The target was an 8-oxo-dGTP diphosphatase from Alphaproteobacteria.

Target sequence: MLITEADTSPPVPSDGCWNAPEPPPGAGRPIVLVAAAALVDADGRVLLTRRPEGKTMAGLWEFPGGKVGDGETPEEALVRELEEELGIDTRRSCLAPIGFASHAYADFHLLMPLYVCRTWQGTPHAREGQELAWVRPARLGDYAMPPADAPLVPLLRDLL

Starting minibinder: SAAEQARRVLEALARFAAQMWPIQRSQLEQFYQVLRIAGFSDEEIVDFMRTMMLEAMPEEQREQFRRELEAFLRRYLPEFAGR

Here is the predicted structure of the unmutated complex.
Amino acid sequence: MLITEADTSPPVPSDGCWNAPEPPPGAGRPIVLVAAAALVDADGRVLLTRRPEGKTMAGLWEFPGGKVGDGETPEEALVRELEEELGIDTRRSCLAPIGFASHAYADFHLLMPLYVCRTWQGTPHAREGQELAWVRPARLGDYAMPPADAPLVPLLRDLL
Amino acid sequence: SAAEQARRVLEALARFAAQMWPIQRSQLEQFYQVLRIAGFSDEEIVDFMRTMMLEAMPEEQREQFRRELEAFLRRYLPEFAGR
Repeated sequence: MLITEADTSPPVPSDGCWNAPEPPPGAGRPIVLVAAAALVDADGRVLLTRRPEGKTMAGLWEFPGGKVGDGETPEEALVRELEEELGIDTRRSCLAPIGFASHAYADFHLLMPLYVCRTWQGTPHAREGQELAWVRPARLGDYAMPPADAPLVPLLRDLL
Repeated sequence: SAAEQARRVLEALARFAAQMWPIQRSQLEQFYQVLRIAGFSDEEIVDFMRTMMLEAMPEEQREQFRRELEAFLRRYLPEFAGR
């Protein structure tokens, strides 16, 4: 089941002036493609990571992942990012699409394919100063998340 | 350029989108709206679905996807239907 920002309420017109409908594609916001993973352990828990104190959006929990680079597929970026962030080794064939998030930030529009991954080598550990938590899908709503990640919680609760 | 970046994003998403489609039978509408709000034009999205996304699908799924895409277009984007 796909969750998107496209389901948000339409904007309210301003007093005494009607602005044009939302601008056409490319109206000052570059698109950033981020791939993210729901890592699911043998007990059915999902890994969340929390940015270190003093960083932008510190204290928020998110699915591990990162920007898709030029010439990469989202799966290739995830394999690379999971090794860099958590020290685990997985394969593109172990990543199954499960969700797709879209969120407009002030300076860019985020598109985020989400994959489930149940198979890897190594033990996930923080390589970038983040906190880790293994969370049952029913408890994901207890964790404060960025606007792009939060709408994926009901999806994961239903599918995991 | 903006058009080239749009094409690269869609190319990167083609396999993901093709793999998601059989799991989520009603997701064409939502997937379309996600791309529209991200700034892709109707032409870019329809062309993507008819080419890159379709070609990323297993052969046995392509006929069913093509039928469902055309039904979606007839309902919501009739100027693109049949083409």

All structures and outcomes here came from computational prediction, not from laboratory measurement.

The first variant changed R to E at position 15, in the binder's first helix, and predicted affinity stayed about the same. The arginine had formed a salt bridge with target E75, whereas the glutamate put a like charge beside it. That bridge apparently contributed little, and the starting design remained the incumbent.

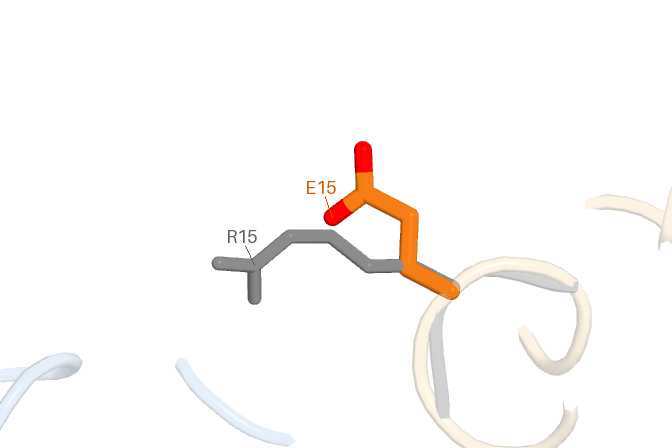
R to E at position 15, with the old side chain gray and the new one orange; target residues, blue in close-ups, were too distant to draw here. Dashes in these pictures mark polar contacts in a single prediction; some don't hold up in repeat predictions, and the text doesn't count them.

Combining L to M at position 13, Q to I at 24, Q to W at 30 and Q to I at 33 sent computed binding sharply down. Binder L13, in helix 1, had nestled against target L33, F100 and P113, while the glutamines made little or no contact. The variant could not be placed reliably on the target. Disturbing the leucine's hydrophobic site was a plausible cause, though no edit was isolated.

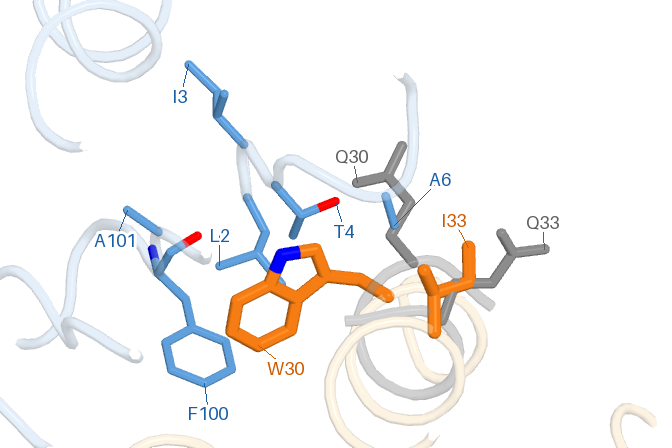
Q to W at position 30 and Q to I at 33, overlaid on the incumbent's pose near target T4 and F100.

A variant with L to Y at position 13, Q to V at 30, F to Y at 31 and G to Q at 39 ranked far worse. Binder L13 and F31, the latter in helix 2, had both leaned on target F100, and no dependable pose remained. Tyrosine hydroxyls may have suited that nonpolar patch poorly, but losing the flexible loop glycine could also have mattered.

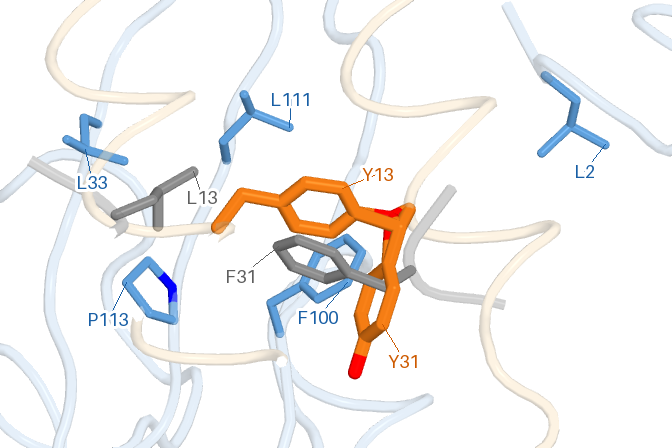
L to Y at position 13 and F to Y at 31, with target L33, F100, L111 and P113.

With F to L at position 31 and L to R at 35, both in helix 2, predicted affinity fell steeply. In the incumbent, F31 met target F100 and L35 grazed target L111; the variant's placement was uncertain. Either losing the aromatic ring or bringing a charge near these hydrophobic residues might have been responsible.

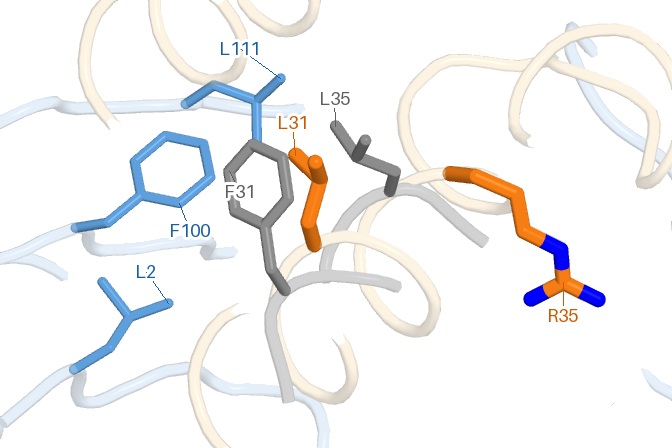
F to L at position 31 and L to R at 35, overlaid on the incumbent's pose beside target F100 and L111.

Changing F to P at position 16 and Q to R at 30 left the ranking essentially unchanged, so neither edit was kept. The proline retained the phenylalanine's contacts with target P97, F100 and Y115 but lost P113, and position 30 still only brushed target T4. Proline usually strains a helix, but new contacts may have compensated: binder A12, M20 and Y32 reached target P74, F100 and W18, respectively.

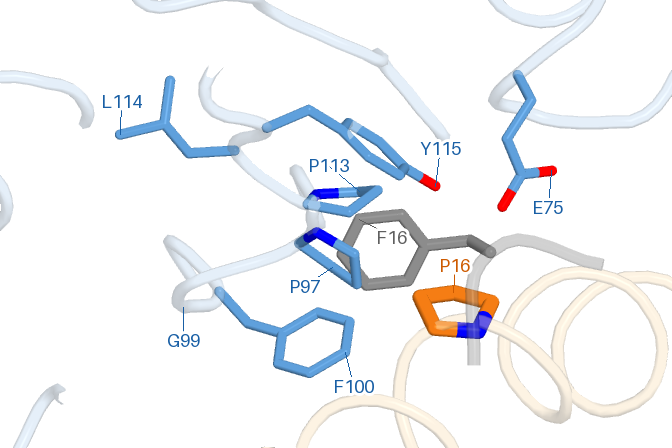
F to P at position 16, with target P97, F100, P113 and Y115.

Computed binding held steady after I to V at position 37, in helix 2. The isoleucine had skimmed target H109, and the smaller valine lightly touched both H109 and P24, while binder V34 lost contact with target S102. These seemed minor differences, and the incumbent stood.

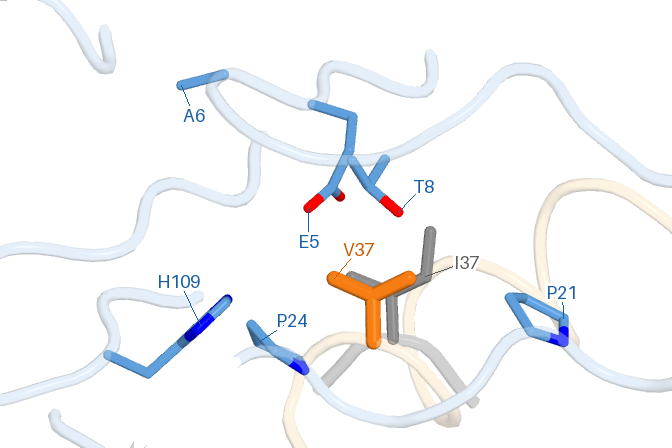
I to V at position 37, near target P24 and H109.

The next variant carried R to H at position 8, F to Y at 16, Q to S at 19 and V to Q at 34, and predicted affinity decreased greatly. Binder R8 had lacked a stable partner, but F16 and Q19 had rested on target P97, and V34 on target F100 and S102. Added polarity around F100 may have hurt, although without a trustworthy pose the cause stayed unresolved.

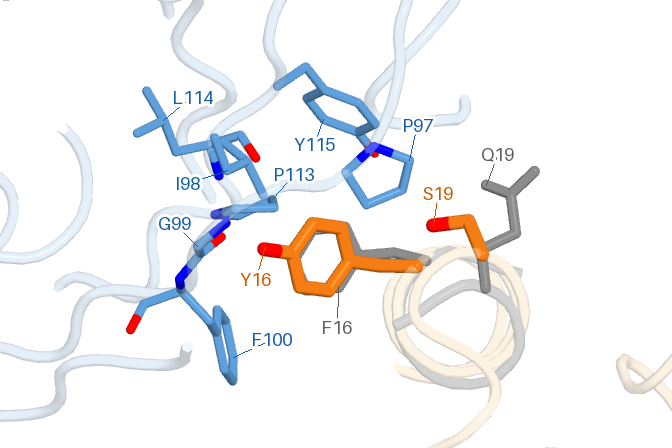
F to Y at position 16 and Q to S at 19, overlaid on the incumbent's pose near target P97, F100 and Y115.

Pairing L to I at position 13 with A to V at 38 ranked much worse. The binder shifted, and the isoleucine kept target L33 but lost F100 and P113. The valine added target I31 to the alanine's contacts with H109 and L111, and helix 2 reached target W18. Isoleucine's branch near the backbone may have fitted the leucine's site badly, though the bulkier valine could also have moved the binder.

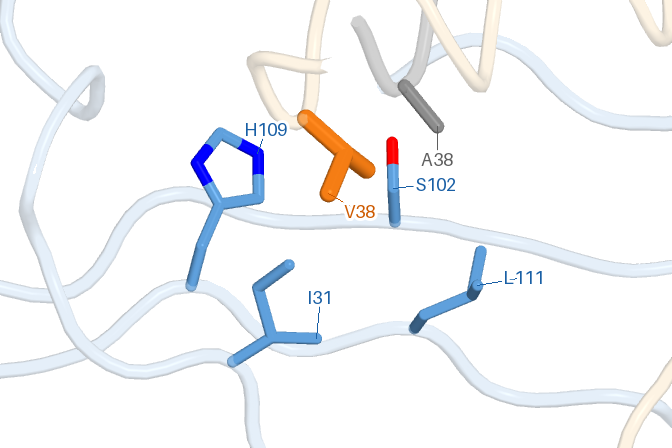
A to V at position 38, with target I31, S102, H109 and L111.

When R to E at position 15 was joined by Q to K at 19, D to A at 42 and E to D at 79, predicted affinity rose, giving a new incumbent. In a shifted pose, binder K19 kept the glutamine's contact with target P97 and formed a salt bridge with target E75. Binder Q33 gained target W18, while V34 lost target S102. The edit at 15 had been neutral alone, and positions 42 and 79 made no lasting contact, so the lysine was the likeliest contributor, though it was never tested separately.

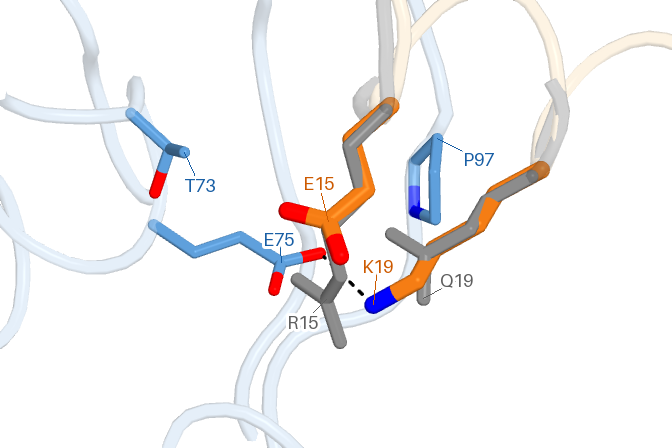
Q to K at position 19 and R to E at 15, with target T73, E75 and P97.

P to A at position 78, in the binder's terminal loop, made no appreciable difference to the ranking and was not retained. Only a glancing contact with target C17 disappeared, suggesting that little depended on it.

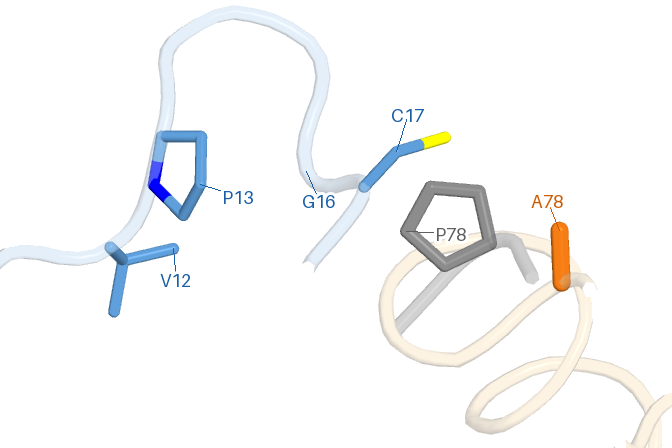
P to A at position 78, near target G16 and C17.

After F to E at position 40, in the loop following helix 2, computed binding went far down. The phenylalanine had covered target I31, and with glutamate the prediction no longer settled on a clear pose. This single edit suggested that the site needed a hydrophobic partner, since a carboxylate is costly to strip of water.

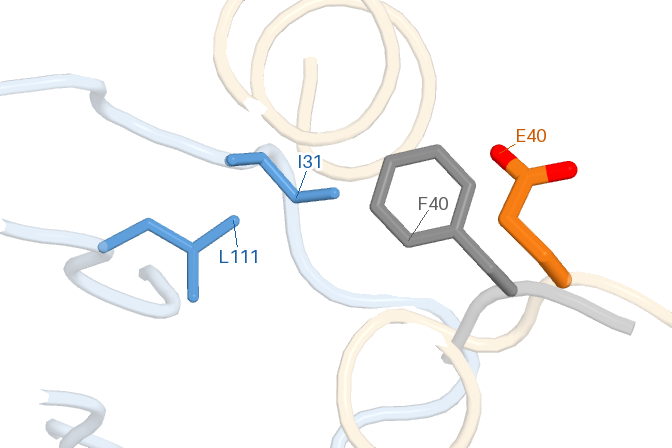
F to E at position 40, overlaid on the incumbent's pose beside target I31 and L111.

V to M at position 34 increased predicted affinity and was carried forward. The valine had reached only target F100; the methionine also met target I3, T4 and S102, with a backbone hydrogen bond to S102. Binder I37 settled against target H109 as well. The longer, flexible side chain probably filled space that valine left open.

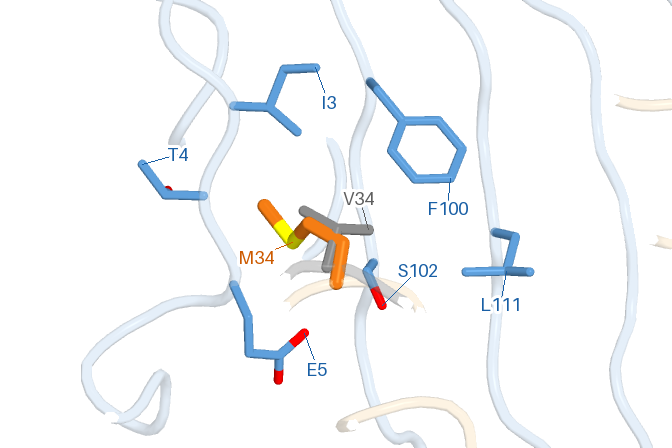
V to M at position 34, with target I3, T4, F100 and S102.

A variant with A to E at position 2 and A to R at 6 ranked better and became the incumbent. Neither alanine had consistently touched the target, and the new side chains only grazed target G28 and I31, respectively. Those contacts did not explain the gain. Opposite charges one turn apart might have steadied helix 1.

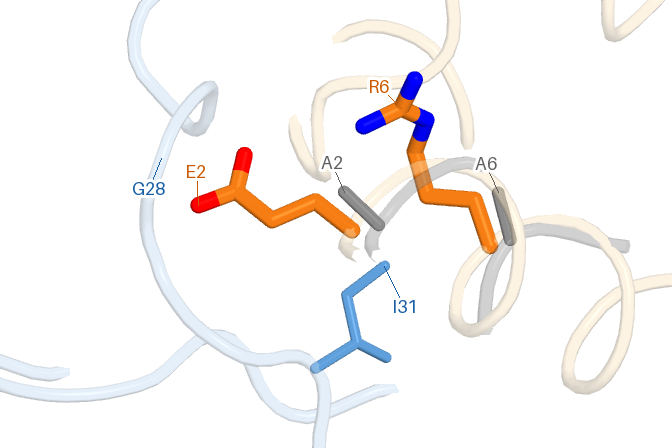
A to E at position 2 and A to R at 6, near target G28 and I31.

With V to F at position 9 and E to H at 15, predicted affinity fell sharply. The phenylalanine added target L33 to the valine's contact with I31. The histidine replaced a like-charge pairing with a hydrogen bond to target E75, but binder K19 lost its salt bridge there. That loss, or crowding by the larger ring at position 9, may have outweighed the new contacts.

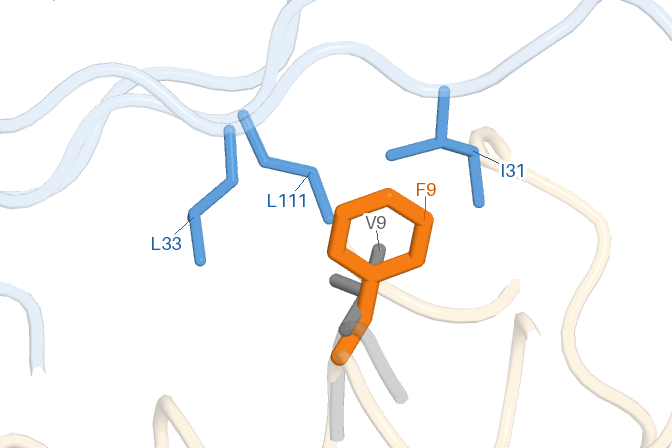
V to F at position 9, with target I31, L33 and L111.

On its own, L to R at position 13 caused a large decrease in predicted affinity. The leucine's fit against target L33, F100 and P113 gave way to an uncertain pose, probably because this nonpolar site offered nothing to balance a buried charge.

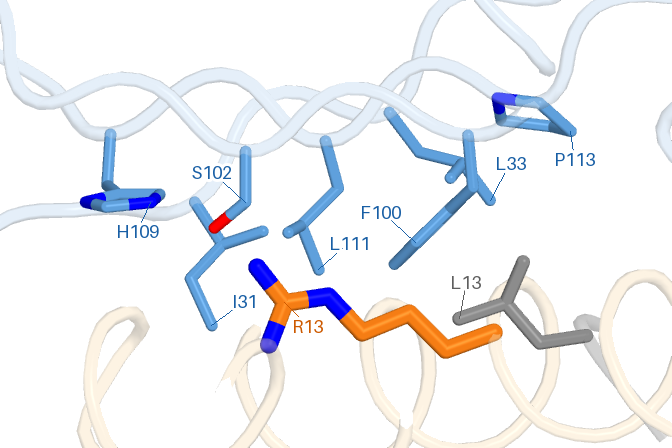
L to R at position 13, overlaid on the incumbent's pose among target L33, F100 and P113.

Together, Q to L at position 5, F to V at 16, M to F at 34 and L to F at 77 ranked far worse. The new leucine touched target I31 but could not make the glutamine's hydrogen bond to its backbone. The valine kept only target P97, and position 34 lost its backbone hydrogen bond to target S102. Binder F77 gained target W18, yet in the shifted pose binder L13 left target L33 and P113. Losses across the central interface probably outweighed that peripheral gain.

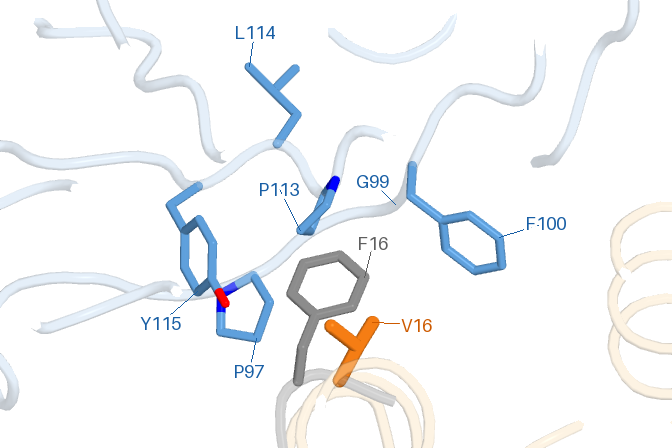
F to V at position 16, with target P97, F100, P113 and Y115.

The best design overall carried E2, R6, E15, K19, M34, A42 and D79. It ranked far better than the start, and its interface was predicted with confidence.

Final sequence: SEAEQRRRVLEALAEFAAKMWPIQRSQLEQFYQMLRIAGFSAEEIVDFMRTMMLEAMPEEQREQFRRELEAFLRRYLPDFAGR

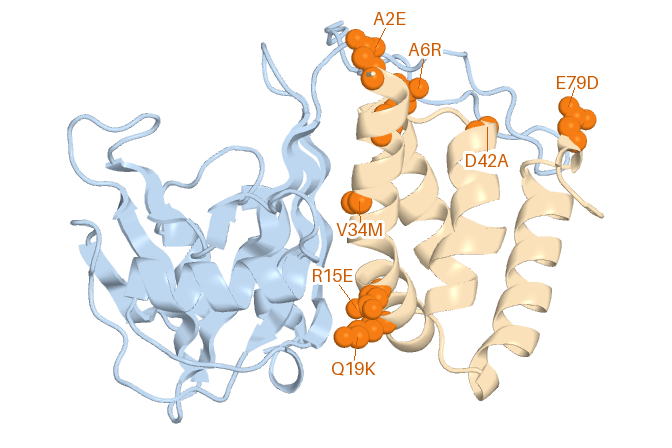
The final complex, with the target pale blue, the binder pale orange and side chains that differed from the start as orange spheres.

The predictions favored hydrophobic coverage of the target's strands around F100. Binder L13, F16, M20 and F31 supplied it, with V9 and F40 against target I31 and a small A38 against target H109 and L111. Flexible methionine outranked valine at position 34. Every variant that replaced L13 ranked far worse, although only arginine was tested alone. Position 16 was less clear, since one variant tolerated proline there.

Around that core, the favored design placed a positive K19 by target E75 and a hydrogen-bonding Q5 by the backbone of target I31. It also carried the charged E2 and R6 pair, and gathered Y32, F72 and Y76 around target W18, an aromatic cluster that no edit tested directly. The predictions argued most clearly against putting charge into the hydrophobic sites at binder positions 13 and 40, and more tentatively against adding bulk or outlying contacts at the expense of the central fit.